Side-chain changes in a minibinder designed against UPF0102 protein F2700_09970

The target was UPF0102 protein F2700_09970, from Actinomycetota.

Target sequence: MGRANQVRGAYGEGLVAEWYEARGYTVLDRNWRHGRMGEIDLVVEREPGWVVFCEVKTRSTAAFGHPWEAIGPDKLLRMRRLALAWMADHGRSRDRVRIDAAAVLGGAIEVLHGI

Starting 64-residue minibinder: MSEEKRRRLRRAEAFAARVFRWMAEMQQRLAEENGEGEPYLGQIIRTDAEGDEYVFQAEIRPLR

Folding the sequences together gives this model.
């Protein structure tokens, strides 16, 4: 029932969280759900006045395409809406939002800043 | 630069090229579909399996 995919997703999110922490970020939240709008994989911060929201994708193989190629305009807009909801819910509406995307593949991590 | 390091750099460059293409295609779609698509500085940070970090930057802008 998709258990291997759930375990792979959680493992990948942990690796990305560690990746951010190694670079001085603090993890503020993980897997934050906002009704039917969706879920934010990872929320981190480092620079004052910025909150970073990261979508994490993992792949078991590199046969076709990159994991973030599934992020289209509608998904990006939804990610932005989720980020704003998190900011309001946590009293951070005066701060700026950055959206990141991270891919974990074959032991490598790629992070796209400010998409 | 050693041969091994050069090979890893080429691999990182290949990943970055595909990501930049995706970013450019996304920006083009935003411009065409939403009237948006403002230029931005795209940044890709890759940490390979050996722990080496590569940073690639490019200005991403729609063609029209």
């Amino acid at each position: 029932m998709g258990r291997a995919n759930q375990v792979r997703g959680a493992y990948g999110e942990g690796l990305v969280a560690e990746w951010y922490e190694a670079r001085g970020y603090t993890v503020l939240d993980r897997n934050w759900r906002h009704g039917r709008m969706g879920e934010i994989d990872l929320v981190v911060e480092r620079e004052p006045g910025w909150v970073v929201f990261c979508e994490v994708k993992t792949r078991s193989t590199a046969a076709f395409g990159h994991p973030w190629e599934a992020i289209g305009p509608d998904k990006l807009l939804r990610m932005r809406r989720l980020a704003l909801a998190w900011m309001a819910d946590h009293g951070r509406s005066r701060d700026r939002v950055r959206i990141d995307a991270a891919a974990v593949l074959g032991g490598a991590i790629e992070v796209l800043h400010g998409i | 630069m050693s041969e091994e390091k050069r090979r890893r750099l080429r691999r990182a460059e290949a990943f970055a090229a595909r990501v930049f293409r995706w970013m450019a295609e996304m920006q083009q779609r935003l411009a065409e579909e939403n009237g948006e698509g403002e230029p931005y500085l795209g940044q890709i940070i890759r940490t390979d399996a050996e722990g080496d970090e590569y940073v690639f930057q490019a200005e991403i802008r729609p063609l029209r």

All structures and effects on binding described here were computed predictions, and none was measured.

The first variant had valine in place of Ile44, a residue of the binder's first strand that only grazed target Val111. It scored level with the starting design, which remained the current lead. Valine rested against target Leu112, suggesting that either branched hydrophobic side chain could serve here.

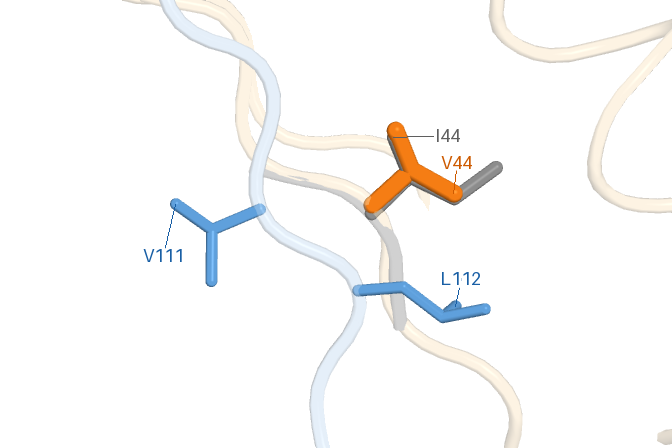
Valine in place of Ile44 near target Val111 and Leu112, with the old side chain gray, the new one orange and target residues blue. Here and below, any dashes link polar atoms that lie close in one sampled model; the text counts only contacts that most of the models share.

Next came aspartate in place of Met26 and glutamate in place of Gln43. Met26, in the binder's first helix, had packed against target Gly72 and Pro73, while Gln43, in the first strand, had hydrogen-bonded to target His113, including backbone to backbone. The variant scored far below the current lead and could not be placed reliably on the target. Burying new negative charge may have been costly, but neither change was tested alone.

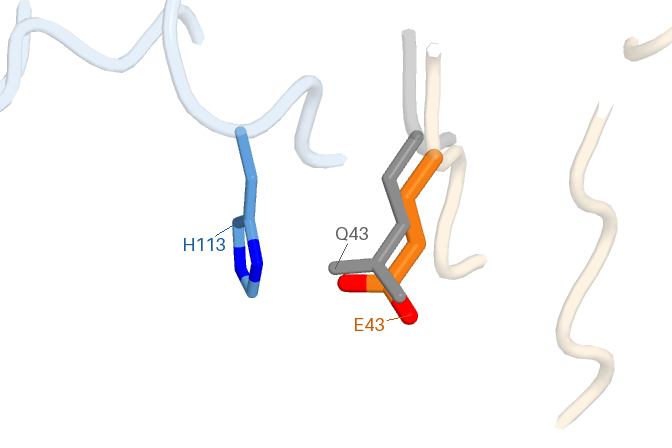
Glutamate in place of Gln43, beside target His113.

Threonine was tried in place of Ile45, a first-strand residue that lay against target Trp19 and His113 and paired its backbone with target Val111. This variant outperformed the starting design in silico and became the current lead. Threonine kept the Trp19 contact and the backbone pairing, and hydrogen-bonded to His113 as binder Gln43 gave up a bond to it. Binder Arg18 also gained a salt bridge with target Glu69. A small branched side chain bearing a hydroxyl probably suited a site between an aromatic ring and a polar histidine.

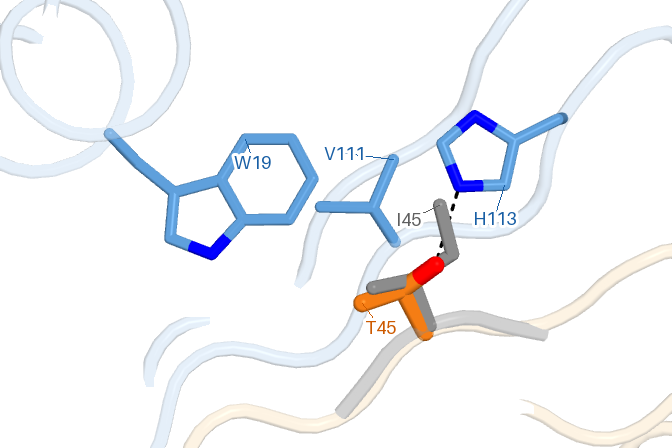
Threonine in place of Ile45, with target Trp19, Val111 and His113.

Valine in place of Glu59 altered a second-strand position that had no lasting contact with the target. The prediction was essentially unchanged, and the current lead stood. Valine made no lasting contact either, consistent with a position outside the interface.

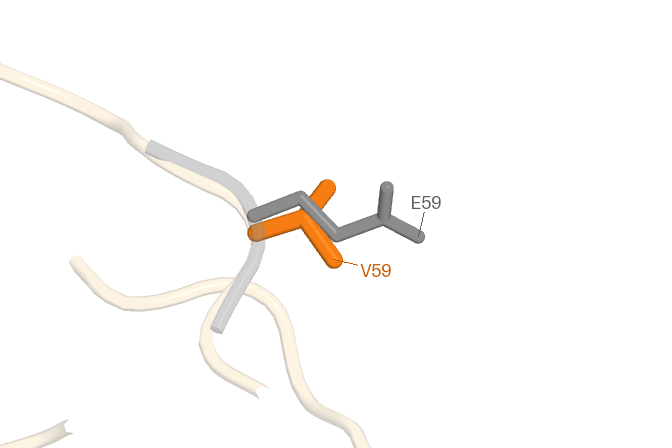
Valine in place of Glu59, with no target residue near enough to be drawn.

Another variant carried tyrosine in place of Glu33, which brushed target Pro73 from the first helix. It came out far behind in the prediction, with no dependable binding arrangement. The bulky ring may have fitted poorly, although so faint an original contact did not explain so large a loss.

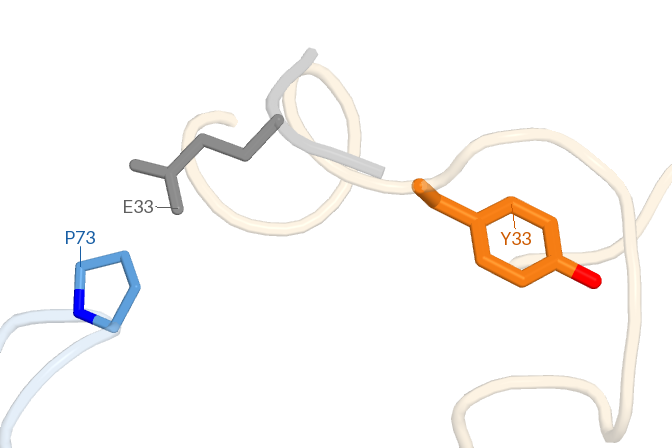
Tyrosine in place of Glu33 near target Pro73, with the variant overlaid on the earlier design's pose.

Leucine was put in place of Ala49, a binder loop residue resting on target Gly107. The result was a poorer predicted binder than the current lead. Leucine still met Gly107, and binder Ile44 gained contact with target Leu112, but binder Trp22 lost target Ile115. A larger side chain against the target loop may have nudged the binder out of its fit.

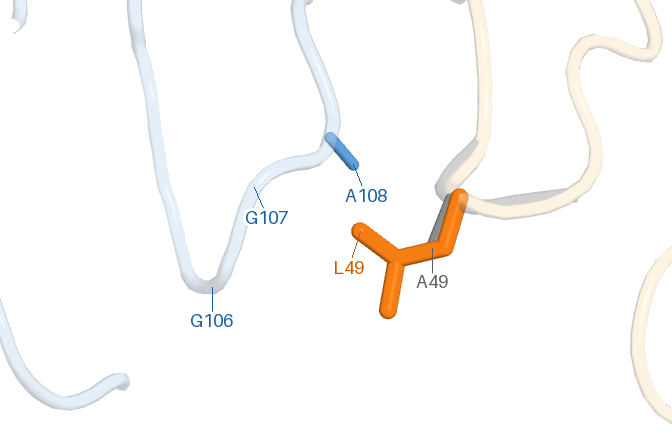
Leucine in place of Ala49, beside target Gly106, Gly107 and Ala108.

Two first-helix changes followed, tyrosine in place of Arg18 and asparagine in place of Arg29. The former arginine had formed the salt bridge with target Glu69, and the latter had leaned on target Pro73. The variant underperformed heavily in silico, and its position on the target was uncertain. Losing both a charge pair and a long packing side chain plausibly loosened the helix's hold, though the effects could not be separated.

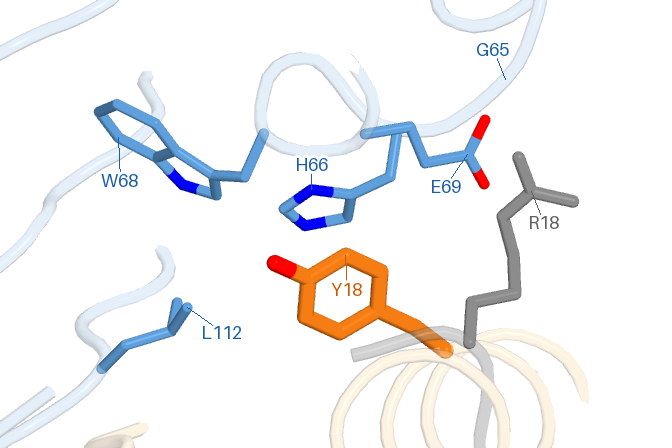
Tyrosine in place of Arg18 near target His66, Trp68 and Glu69, with the variant overlaid on the earlier design's pose.

Tryptophan was introduced in place of Arg46, whose side chain extended from the first strand to lie against target Glu110 in a salt bridge. This variant scored below the current lead. Tryptophan hydrogen-bonded to Glu110 and touched target Leu112, and the binder shifted, its Phe15 moving from Glu110 to target Trp68 and its Val19 leaving target His66 and Leu112. A neutral, bulky ring apparently could not replace the charge pairing.

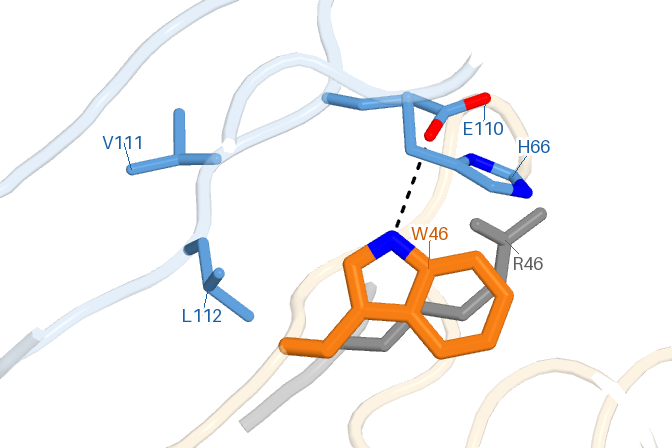
Tryptophan in place of Arg46 near target Glu110 and Leu112, with the old binder overlaid on the new pose.

Phenylalanine in place of Met23 was combined with isoleucine in place of Thr45. Met23 had reached from the first helix to target Leu112, and Thr45 had engaged target Trp19, Val111 and His113. The pair gave a far poorer predicted binder, without a trustworthy model of the complex. Isoleucine removed the hydroxyl favored earlier, and the rigid ring may have added crowding in this particular design, but their shares were unresolved.

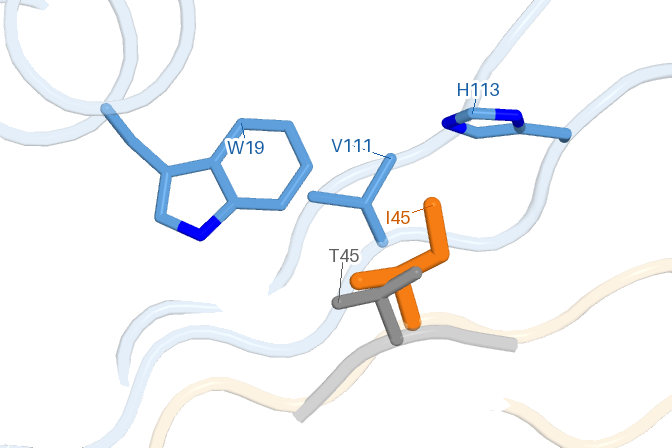
Isoleucine in place of Thr45, with target Trp19, Val111 and His113.

Threonine in place of Arg18 and histidine in place of Thr45 replaced, respectively, the salt-bridge partner of target Glu69 and the strand residue set between target Trp19 and His113. The variant fell far behind in the prediction, and no reliable placement emerged. Threonine could not supply arginine's charge, and histidine may have been too large for the strand site; either could have been responsible.

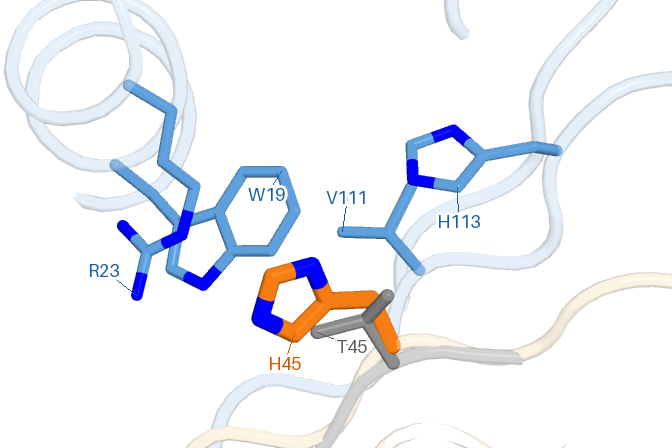
Histidine in place of Thr45, among target Trp19, Arg23, Val111 and His113.

Leucine was then tested in place of Arg29, the first-helix residue lying on target Pro73. It underperformed the current lead in silico. Leucine retained the proline contact, while binder Val19 lost touch with target His66. Arginine's length or charged tip may have suited this position better, but the contacts gave no clear reason.

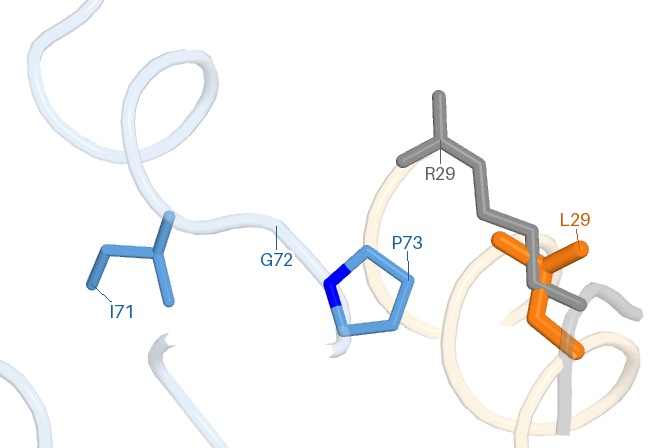
Leucine in place of Arg29, beside target Ile71, Gly72 and Pro73.

A further variant had proline in place of Arg18, the helical residue paired with target Glu69. It scored far below the current lead, and its binding geometry could not be modelled with confidence. Proline lacks both a positive charge and a backbone amide hydrogen, so it probably disturbed the helix as well as removing the salt bridge.

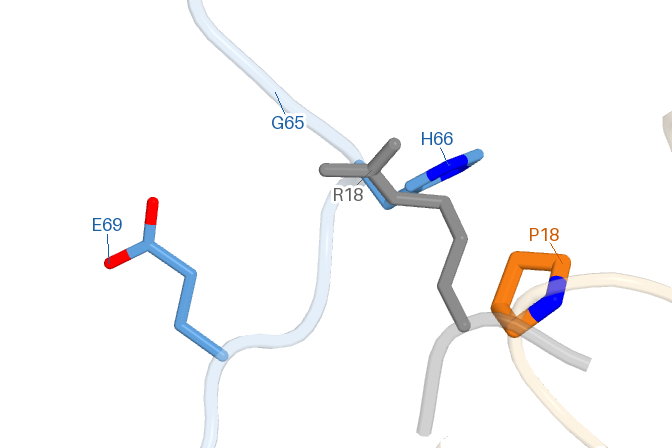
Proline in place of Arg18, near target Gly65, His66 and Glu69.

Leucine in place of Asn34 changed a first-helix residue with no persistent target contact. The variant came out ahead in the prediction and became the current lead. Leucine had no persistent contact either, but binder Glu36 gained a salt bridge with target Arg80. Binder Arg18 packed against and hydrogen-bonded to target His66, which binder Phe15 and Val19 no longer touched. Any benefit therefore seemed indirect, perhaps arising from leucine's greater preference for helices.

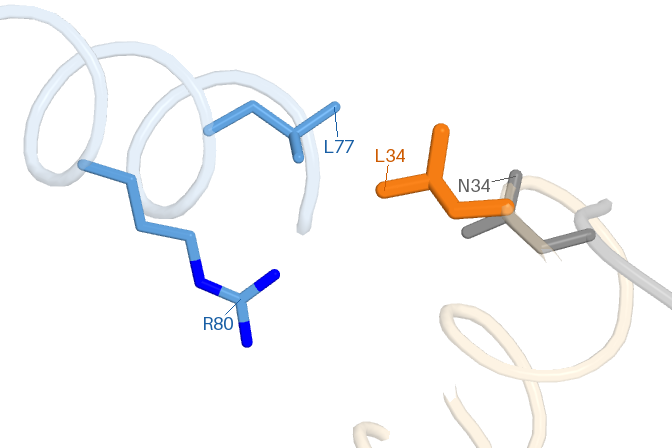
Leucine in place of Asn34, with target Leu77 and Arg80.

Alanine in place of Val19 was accompanied by valine in place of Ile44. Val19, in the first helix, had rested on target Trp68 and Leu112, and Ile44 by now also touched Leu112. This variant scored far above the current lead and replaced it. Both smaller residues kept those contacts, binder Phe15 reached Leu112, and binder Arg18 packed against target Glu69 while losing its hydrogen bond to target His66. Less bulk may have let the binder settle more closely over the hydrophobic patch. The earlier neutral result for Val44 pointed toward alanine, but alanine was never tested alone.

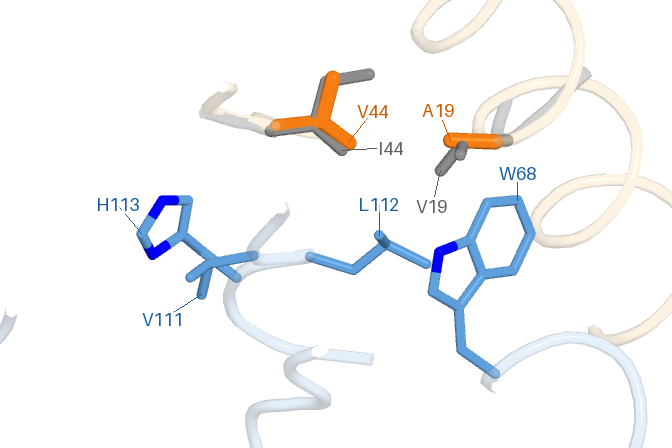
Alanine in place of Val19 and valine in place of Ile44, with target Trp68, Val111, Leu112 and His113.

Asparagine was tried in place of Glu33, which still only skimmed target Pro73. The variant scored on a par with the current lead and was not retained. Asparagine made no sustained contact, suggesting that neither the glancing touch nor the negative charge mattered much.

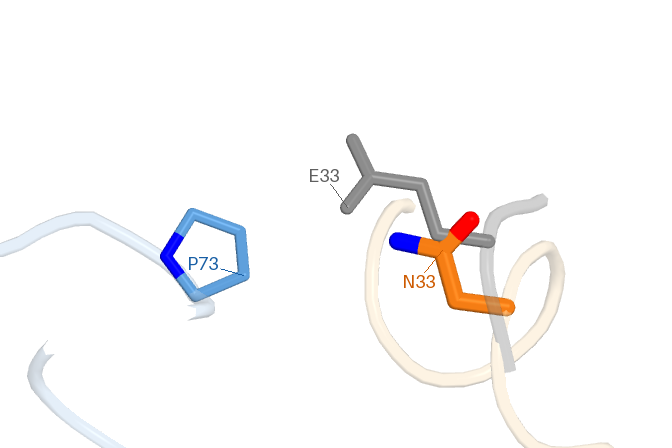
Asparagine in place of Glu33, near target Pro73.

Tyrosine was put in place of Asp48, a first-strand residue in marginal contact with target Gly107 and Ala108. It produced a far poorer predicted binder. Tyrosine instead grazed target His113, and binder Val44 lost target Leu112. Since His113 lay well along the target strand, the binder strand may have been displaced, although these sparse contacts left the cause uncertain.

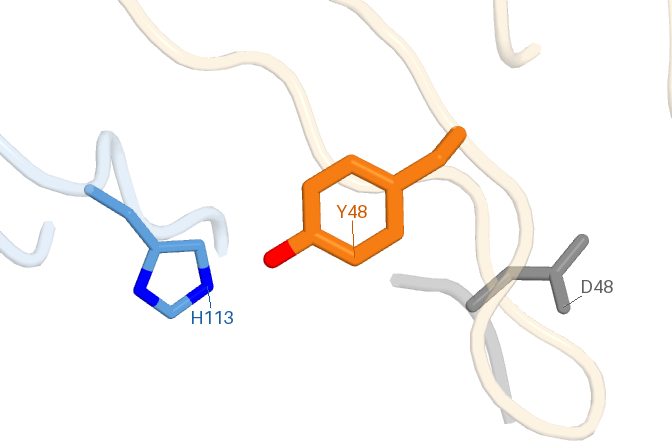
Tyrosine in place of Asp48 near target His113, with the old binder overlaid on the new pose.

Phenylalanine in place of Met23 was next paired with glutamine in place of Arg46, replacing residues that had packed against target Leu112 and salt-bridged target Glu110, respectively. The variant came out behind in the prediction. Phenylalanine touched target Leu112 and Ile115, and binder Trp22 and Tyr40 gained hydrogen bonds to the target backbone, but glutamine scarcely reached target Ile109 and Glu110. The lost salt bridge may have outweighed the gains, in keeping with the tryptophan result at binder position 46, though neither change was isolated.

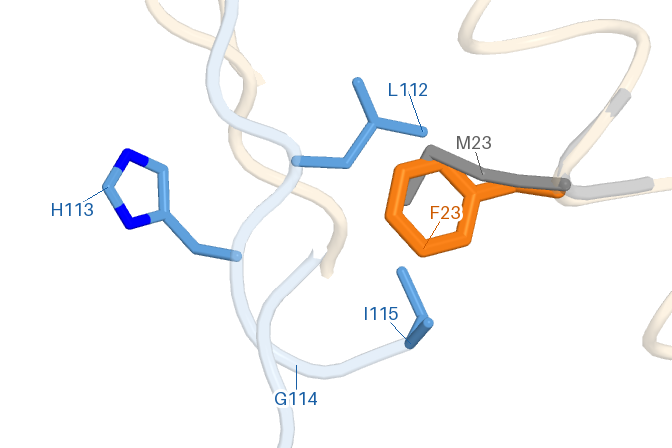
Phenylalanine in place of Met23, beside target Leu112, His113, Gly114 and Ile115.

Asparagine in place of Leu34 restored the original residue where leucine had since come to rest on target Leu77. The variant scored about the same as the current lead, which was kept. Asparagine only brushed Leu77, and binder Glu33 lay near the like-charged target Asp74. Leucine's earlier advantage thus appeared to depend on the surrounding sequence.

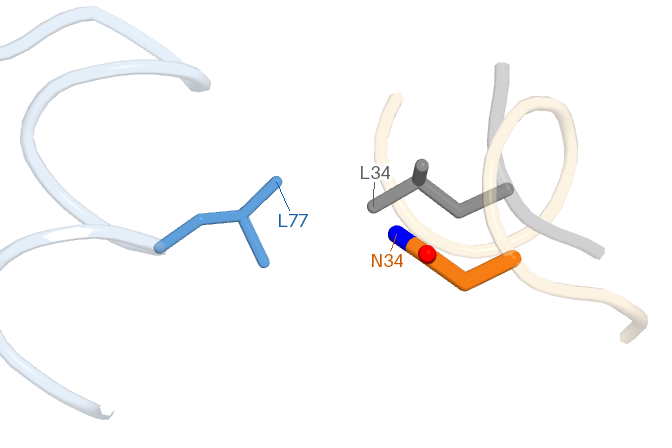
Asparagine in place of Leu34, beside target Leu77.

The best design overall carried Ala19, Leu34, Val44 and Thr45. It was a far better predicted binder than the starting design, and its interface was modelled with confidence.

Final sequence: MSEEKRRRLRRAEAFAARAFRWMAEMQQRLAEELGEGEPYLGQVTRTDAEGDEYVFQAEIRPLR

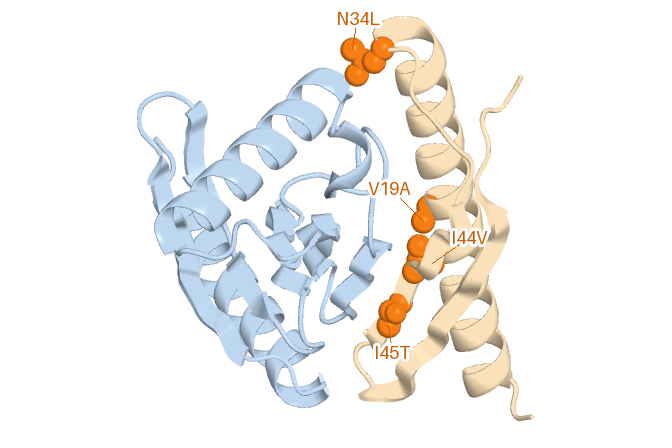
The whole final complex, with the target pale blue, the binder pale orange and the side chains that differ from the start shown as orange spheres.

The predictions favored a binder strand whose backbone at positions 43, 45 and 47 paired with target His113, Val111 and Ile109. They preferred small, hydroxyl-bearing threonine at binder position 45 and positively charged arginine at 46, facing target Glu110. Binder Thr47 hydrogen-bonded to target Trp19 and Arg23, and binder Glu53 paired with that arginine, although neither binder residue was varied.

Alongside the strand, the favored helix covered the hydrophobic patch around target Trp68 and Leu112 with binder Phe15, Ala19, Trp22 and Met23, and the best result had small side chains at binder positions 19 and 44 together. The long side chains of binder Met26 and Arg29 lay over target Pro73, while binder Arg18 and Glu36 complemented target Glu69 and Arg80. The predictions disfavored proline within the helix, greater bulk at binder positions 33, 48 and 49, the combination of acidic residues at 26 and 43, and every variant that gave up the binder's arginine at 18, 29 or 46.